# Designing a minibinder against a fungal hemerythrin-like protein

The target is a hemerythrin-like domain-containing protein from fungi.

Target sequence: MEQEGVPKCDETSKAAAPEKEEQDVPKMSAQEFRVYNRMAEHMDYFHENFRQSWNLLYDACKSNKRPQGMSIRSFLSVGEQFAHHLTIHHTIEEEHIFPVLARKMPAFKAELELLTQHKQIHKGLDKFELYLKQCRSGEKELRLEELKGVMETFGTVLWQHLDDEVKQLRAENMRKYWSVDEMRRMPM

Starting binder sequence: DDDDDDEEYFIRALEYAFLYARKYLKKFPKRFSRREARRMFYQSFPFMEDFLLHNFKRAPDFSEDERRRAYRLFEEFERRLIRALDEALRRNR

Computed backbone of the complex, before any changes:
């Protein structure tokens, strides 16, 4: 009877040298990982939908052509819904999620990067909504080059924010601050 | 214990979806008719349906009873949101 060579789990992968704290932490069980990673997964689901809407709108702007078969009215609706959904999502975060996380996590405190990113995004989003409103009323003719410029006023910060927030919520970081029981009681 | 964590995972998603819908209703322009507001809500509702279904699928350990309970909660969520929409529209007239 030979011992079958089992493919090794690659435990030789090392984190970057400056993150030695991560190397000292025991691995989570699959059950613990599910609990600790829940908020990141829920958040990233919404963030992926925002990325998809952004890409639909921005790709049309780059190609100077609306998606095939999409009327101007439908295209404006995609943009309007994107702005509404993003605004509601950030409102909930600011009112119901970030205050809970801020009790222990510096990244979610009011004067730090995540909330500054929200402010910057919404300055650009206000201009974006105004442009779409002007196009819908007929005050302006939709020009995809103009819309591209408006989207670029907040696009870089938006994409950075979508990544930065989820990075903070990943299980590996959440376990530094919260017990399993505290995680089960998290709002999201 | 795994079942409790899977149920909690879904319940938190459901709570978020309800909170999202309530905030969305706050944004409706007053000039929309009830029919128009319901249509606009239903155009936005698939986003939350997809979120809830996604979270249901990530709980593969649900027993058949838990799956039926999750479907009933999802149906009640939809009914409660439709009632909340109708009430908000009456108040905004």
């Amino acid at each position: 009877m030979e011992q079958e060579g089992v493919p090794k789990c690659d435990e030789t992968s090392k984190a970057a040298a400056p993150e030695k704290e991560e190397q000292d932490v025991p691995k989570m069980s699959a059950q613990e990982f599910r609990v600790y990673n829940r908020m990141a997964e829920h958040m990233d689901y919404f963030h992926e939908n925002f990325r998809q809407s952004w890409n639909l709108l921005y790709d049309a702007c780059k190609s100077n052509k609306r998606p095939q078969g999409m009327s101007i009215r439908s295209f404006l609706s995609v943009g309007e819904q994107f702005a509404h959904h993003l605004t509601i999502h950030h409102t909930i975060e600011e009112e119901h999620i970030f205050p809970v996380l801020a009790r222990k996590m510096p990244a979610f405190k009011a004067e730090l990067e995540l909330l500054t990113q929200h402010k910057q995004i919404h300055k650009g989003l206000d201009k974006f909504e105004l442009y779409l409103k002007q196009c819908r009323s007929g005050e302006k003719e939709l020009r995809l080059e103009e819309l591209k410029g408006v989207m670029e006023t907040f696009g870089t910060v938006l994409w950075q924010h979508l990544d930065d927030e989820v990075k903070q919520l990943r299980a590996e970081n959440m376990r530094k601050y919260w017990s399993v029981d505290e995680m089960r009681r998290m709002p999201m | 214990d795994d079942d409790d964590d899977d149920e909690e995972y879904f319940i938190r998603a459901l709570e978020y979806a309800f909170l999202y819908a309530r905030k969305y209703l706050k944004k409706f322009p007053k000039r929309f008719s009830r029919r128009e507001a319901r249509r606009m809500f239903y155009q936005s509702f698939p986003f939350m349906e997809d979120f809830l279904l996604h979270n249901f699928k990530r709980a593969p350990d649900f027993s058949e009873d838990e799956r039926r309970r999750a479907y009933r909660l999802f149906e009640e969520f939809e009914r409660r949101l439709i009632r909340a929409l109708d009430e908000a529209l009456r108040r905004n007239r």

All the structures and binding outcomes described here come from computation, and none has been measured.

## Step 1: Asn55 to Phe

Asn55 to Phe is predicted to impair binding. In the starting design, this asparagine on the binder's second helix hydrogen-bonds to target His42. Phenylalanine is bulkier and cannot make that bond, and the variant has no reliably modelled pose, so either difference could be responsible. Asn55 stays.

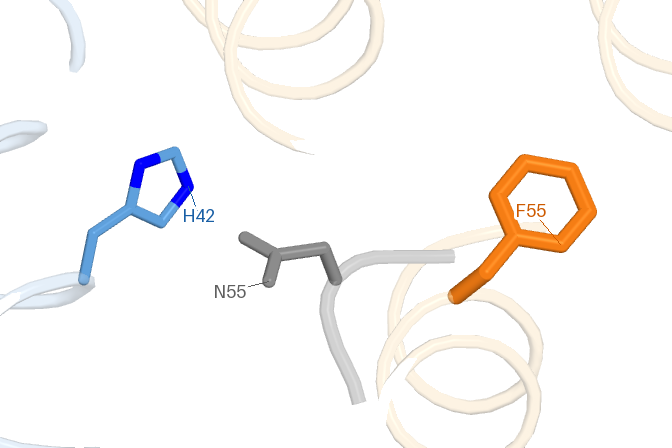
Asn55 to Phe near target His42, laid onto the earlier pose, with the old side chain gray, the new one orange and target residues blue. The close-ups each come from a single predicted structure, whose polar contacts are dashed; the text goes by what most predictions agree on, which may be fewer bonds.

## Step 2: Asp61 to Phe

With Asp61 changed to Phe, predicted binding is better than at the start. The aspartate sits in a binder loop without any persistent target contact, whereas the ring packs against target Arg34. An arginine offers a flat face and a hydrocarbon stem, both plausible surfaces for an aromatic group. Phe61 is carried forward.

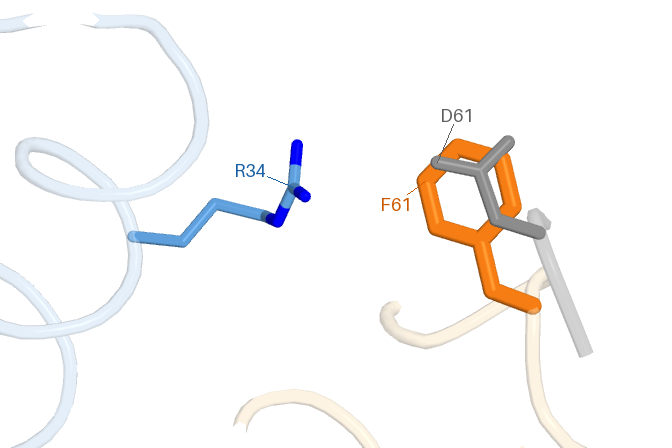
Asp61 to Phe beside target Arg34.

## Step 3: Tyr24 to Ala

The Tyr24 to Ala variant outperforms the best design so far in predicted binding. The tyrosine, on the binder's first helix, lies against target Ile88, while alanine only grazes Ile88 and His84. The contacts do not explain the gain, though the ring may have been crowding this spot. Ala24 is kept.

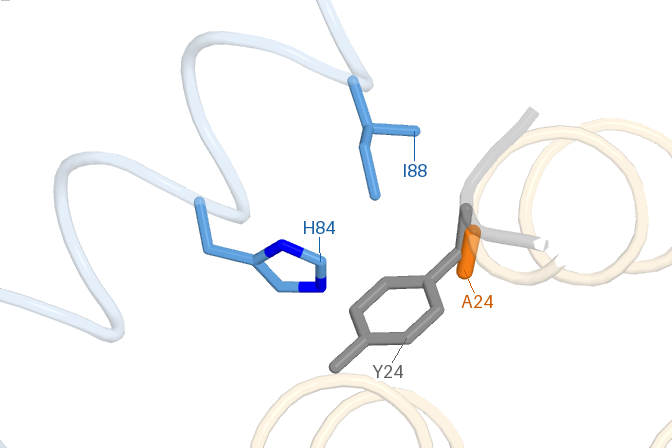
Tyr24 to Ala with target His84 and Ile88.

## Step 4: Glu8 to Leu and Lys27 to Tyr

The computed effect of Glu8 to Leu together with Lys27 to Tyr is positive. Both original first-helix residues hardly reach the target. Leu8 now rests on target Arg184, and Tyr27 hydrogen-bonds to target His84 while packing against it, Thr87 and Ile88.

Binder Phe28 and Phe32 also gain contacts, with Ile88 and His84 respectively, although binder Arg12 leaves target Arg185. Broader packing probably helps, but neither change can be credited alone. Both are kept.

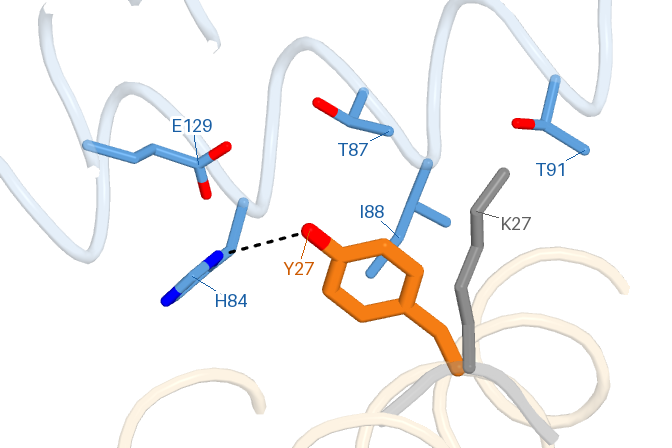
Lys27 to Tyr among target His84, Thr87, Ile88, Thr91 and Glu129.

## Step 5: Phe51 to Glu

The Phe51 to Glu variant is predicted to bind much less tightly than the best design so far. From the second helix, Phe51 nestles against target His42, Tyr45 and Phe46. With glutamate, no dependable pose emerges, presumably because a charge that favors water replaces a ring suited to this aromatic patch. Phe51 stays.

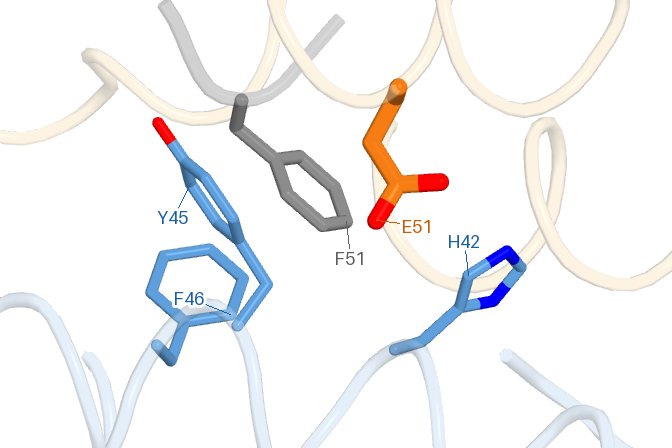
Phe51 to Glu, laid onto the earlier pose, with target His42, Tyr45 and Phe46.

## Step 6: Tyr16 to Lys and Asp50 to Asn

Tyr16 to Lys with Asp50 to Asn is expected to weaken binding greatly. Tyr16, on the first helix, packs against target Phe46, Ile92 and Met188 and hydrogen-bonds to His89. Asp50, on the second, has a backbone hydrogen bond with target Tyr45.

The variant cannot be placed with confidence. Putting lysine in such greasy surroundings is the likelier cause, but the pair leaves that unproven. Neither change is kept.

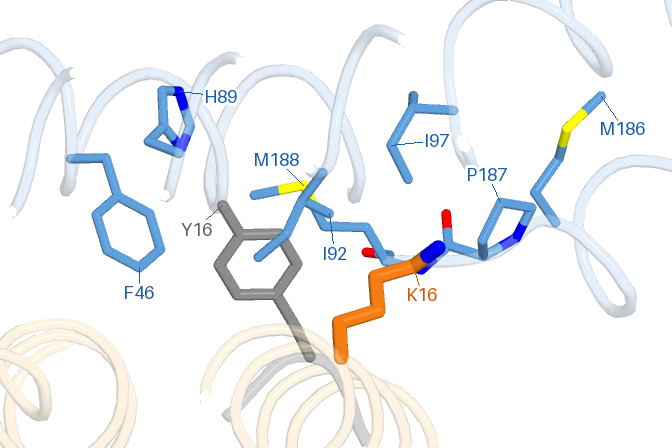
Tyr16 to Lys, laid onto the earlier pose, with target residues including Phe46, His89, Ile92 and Met188.

## Step 7: Arg12 to Lys

Arg12 to Lys is about a wash for predicted binding. This first-helix arginine packs on target Arg38 and Met188, despite sharing Arg38's charge, and hydrogen-bonds to the backbone of Arg184 and Met186. Lysine preserves the packing and the Met186 bond, suggesting that a long, flexible hydrogen-bond donor is enough. With no clear gain, Arg12 remains.

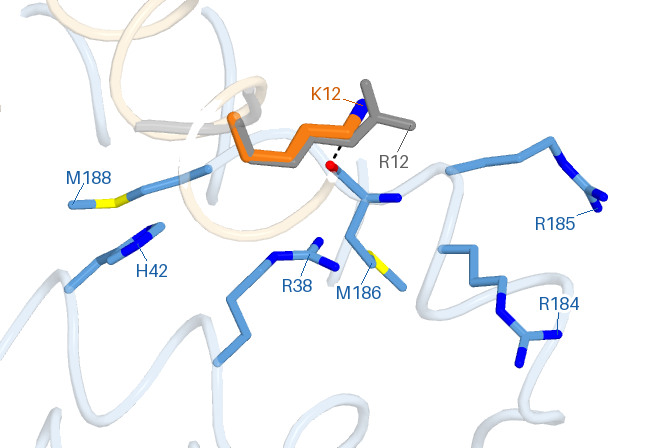
Arg12 to Lys with target residues including Arg38, Arg184, Met186 and Met188.

## Step 8: Tyr20 to Phe

With Tyr20 changed to Phe, modelled binding is better. Both rings pack from the first helix onto target His85, Ile88 and Ile92. Removing the hydroxyl gives up a hydrogen bond to His85, but binder Ser44 now contacts that histidine and supplies one. The site seems to prefer a plain ring, with serine as the polar partner. Phe20 is carried forward.

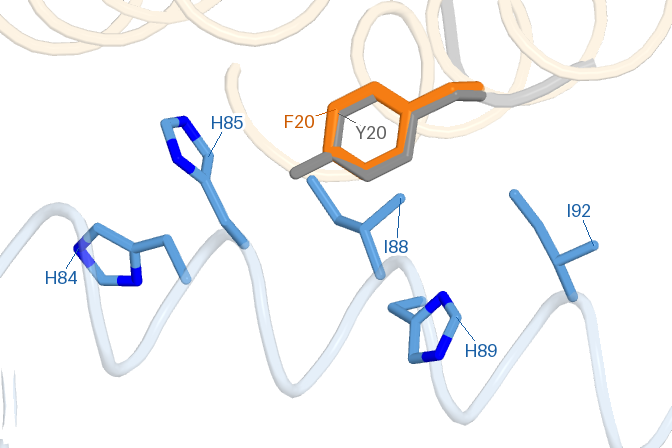
Tyr20 to Phe with target His84, His85, Ile88, His89 and Ile92.

## Step 9: Tyr9 to Glu

Tyr9 to Glu falls far short of the best design so far in predicted binding. The first-helix tyrosine spans target Arg38, Glu41 and His42, with a hydrogen bond to Glu41 and a backbone one with His42. Glutamate keeps only the Arg38 packing and brings its negative charge close to Glu41, which probably repels it. The distant bond between binder Tyr27 and target His84 also goes. Tyr9 stays.

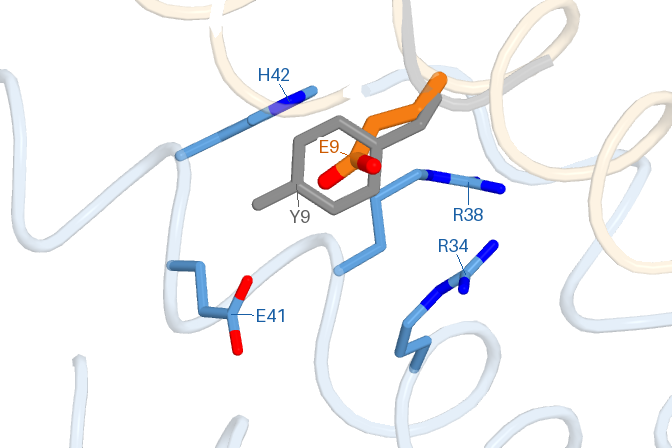
Tyr9 to Glu with target Arg34, Arg38, Glu41 and His42.

## Step 10: Met48 to Arg

The predicted effect of Met48 to Arg is strongly negative. Methionine packs from the second helix against target Phe46, whereas arginine merely brushes Tyr45. The binder shifts, picking up a few contacts but losing Tyr9's hydrogen bonds with target Glu41 and His42. A large charged group apparently cannot settle where the methionine did. Met48 stays.

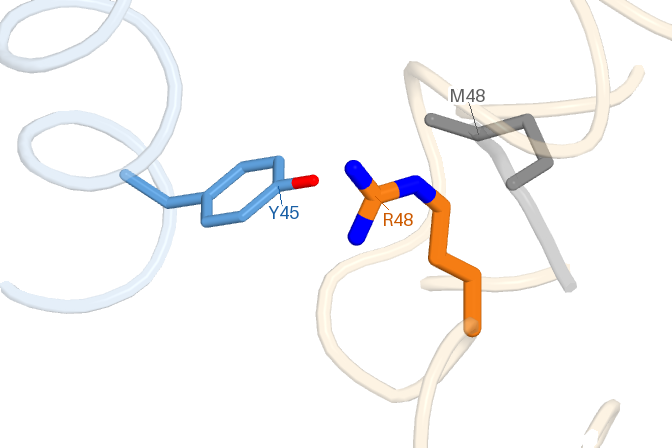
Met48 to Arg near target Tyr45, with the old binder laid onto the new pose.

## Step 11: Lys23 to Asn

The Lys23 to Asn variant is predicted to bind less well than the best design so far. This first-helix lysine lies across target Ile92, forms a salt bridge with Glu95 and hydrogen-bonds to His96. Asparagine makes only glancing contacts, probably lacking both the reach and the charge. Binder Tyr9 and Tyr27 each lose a hydrogen bond too. Lys23 is retained.

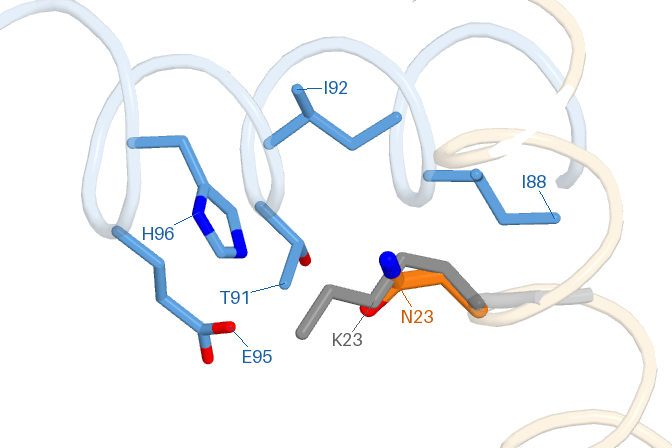
Lys23 to Asn with target Ile88, Thr91, Ile92, Glu95 and His96.

## Step 12: Phe32 to Pro

Phe32 to Pro is expected to weaken binding severely. The phenylalanine reaches target His84 from a binder loop, and proline has no lasting target contact. Binder Tyr27 also loses His84, and Phe28 loses target Ile88. The missing ring or a constrained backbone may unsettle this whole aromatic cluster. Phe32 stays.

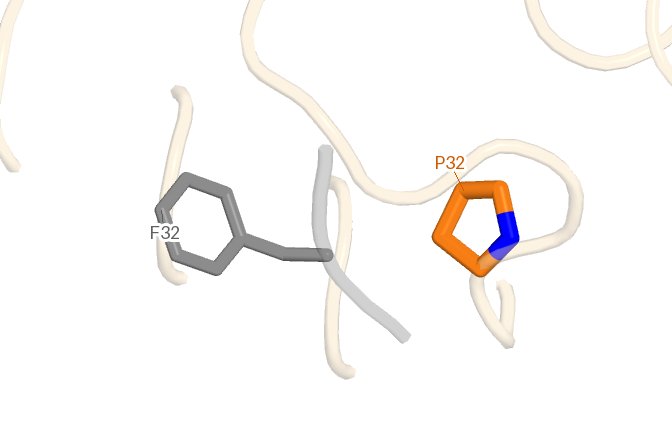
Phe32 to Pro, with the old binder laid onto the new pose and no target residue close enough to draw.

## Step 13: Asp5 to Leu

Asp5 to Leu impairs modelled binding. Near the start of the first helix, the aspartate touches target Val35 and forms a salt bridge with Arg184. Leucine packs on Gln31, Arg34 and Val35 instead, and binder Asp2 pairs with Arg34. These gains apparently cannot offset the lost bridge and looser contacts at target His84 and His85. Asp5 is retained.

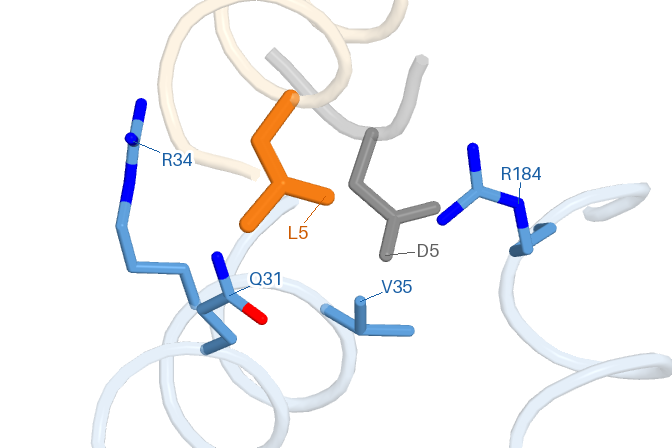
Asp5 to Leu with target Gln31, Arg34, Val35 and Arg184.

## Step 14: His54 to Ser

With His54 changed to Ser, predicted binding is essentially unaffected. Both side chains touch target Tyr45 from the second helix, so a ring seems unnecessary here. The salt bridge between binder Arg58 and target Glu41 disappears without evident net cost. His54 remains.

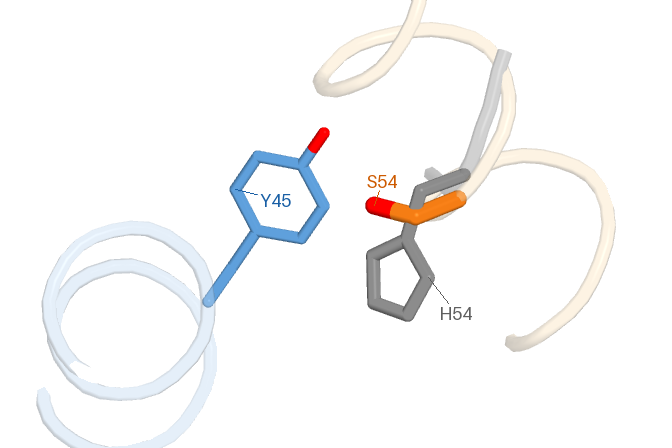
His54 to Ser beside target Tyr45.

## Step 15: Ala13 to Pro

Ala13 to Pro roughly matches the best design so far in computed binding. Alanine only skims target His42, while proline packs against it. Proline usually strains a helix, and contacts at the start of this first helix do rearrange: binder Asp4 takes over target Arg184 as Asp5 turns to Arg34. Gains and losses may cancel. Ala13 remains.

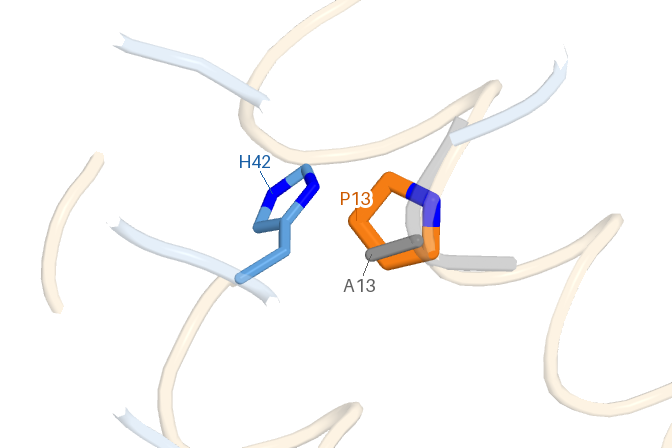
Ala13 to Pro beside target His42.

## Step 16: Arg12 to Phe

The modelled effect of Arg12 to Phe is sharply negative. No trustworthy pose is found, and the ring cannot donate arginine's hydrogen bonds to the backbone of target Arg184 and Met186. Since lysine is tolerated, the position probably needs a flexible, positively charged donor. Arg12 stays.

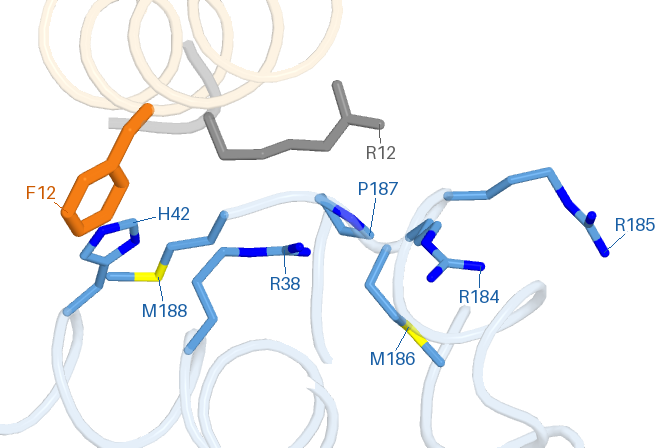
Arg12 to Phe, laid onto the earlier pose, with target residues including Arg38, Arg184, Met186 and Met188.

## The resulting design

The best design overall comes from step 8 and combines Glu8 to Leu, Tyr20 to Phe, Tyr24 to Ala, Lys27 to Tyr and Asp61 to Phe. It is predicted to bind far better than the start, with a confidently modelled interface. Phe61's contact with target Arg34 does not persist in this model, so its role is uncertain.

Final binder sequence: DDDDDDELYFIRALEYAFLFARKALKYFPKRFSRREARRMFYQSFPFMEDFLLHNFKRAPFFSEDERRRAYRLFEEFERRLIRALDEALRRNR

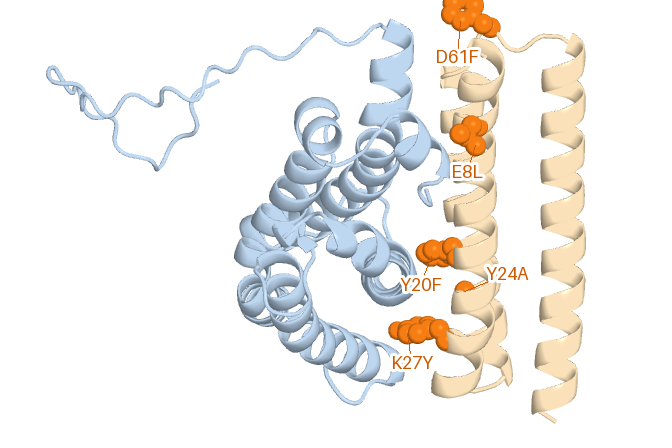
The final complex, with the target pale blue, the binder pale orange and side chains that differ from the start as orange spheres.

## What this target wants from a binder

The predictions favor uncharged, mostly aromatic packing along two binder helices. Phe51 and Met48 cover the target's patch around Phe46, probably helped by Tyr16. Tyr9 supplies a ring and a hydrogen bond at target Glu41. Phe20, Tyr27, Phe28 and Phe32 gather around target His84, His85 and Ile88, where a small residue is favored over tyrosine at binder position 24.

The favored polar residues have specific partners on the target: Asp5 with Arg184, Lys23 with Glu95, Asn55 with His42, and arginine or lysine at position 12 with the Met186 backbone. Binder positions 13 and 54 look more forgiving.

The predictions argue against charged replacements at binder positions 9, 48, 51 and probably 16, proline at 32, shortening Lys23 to asparagine, and swapping the polar groups at 5, 12 or 55 for greasy ones.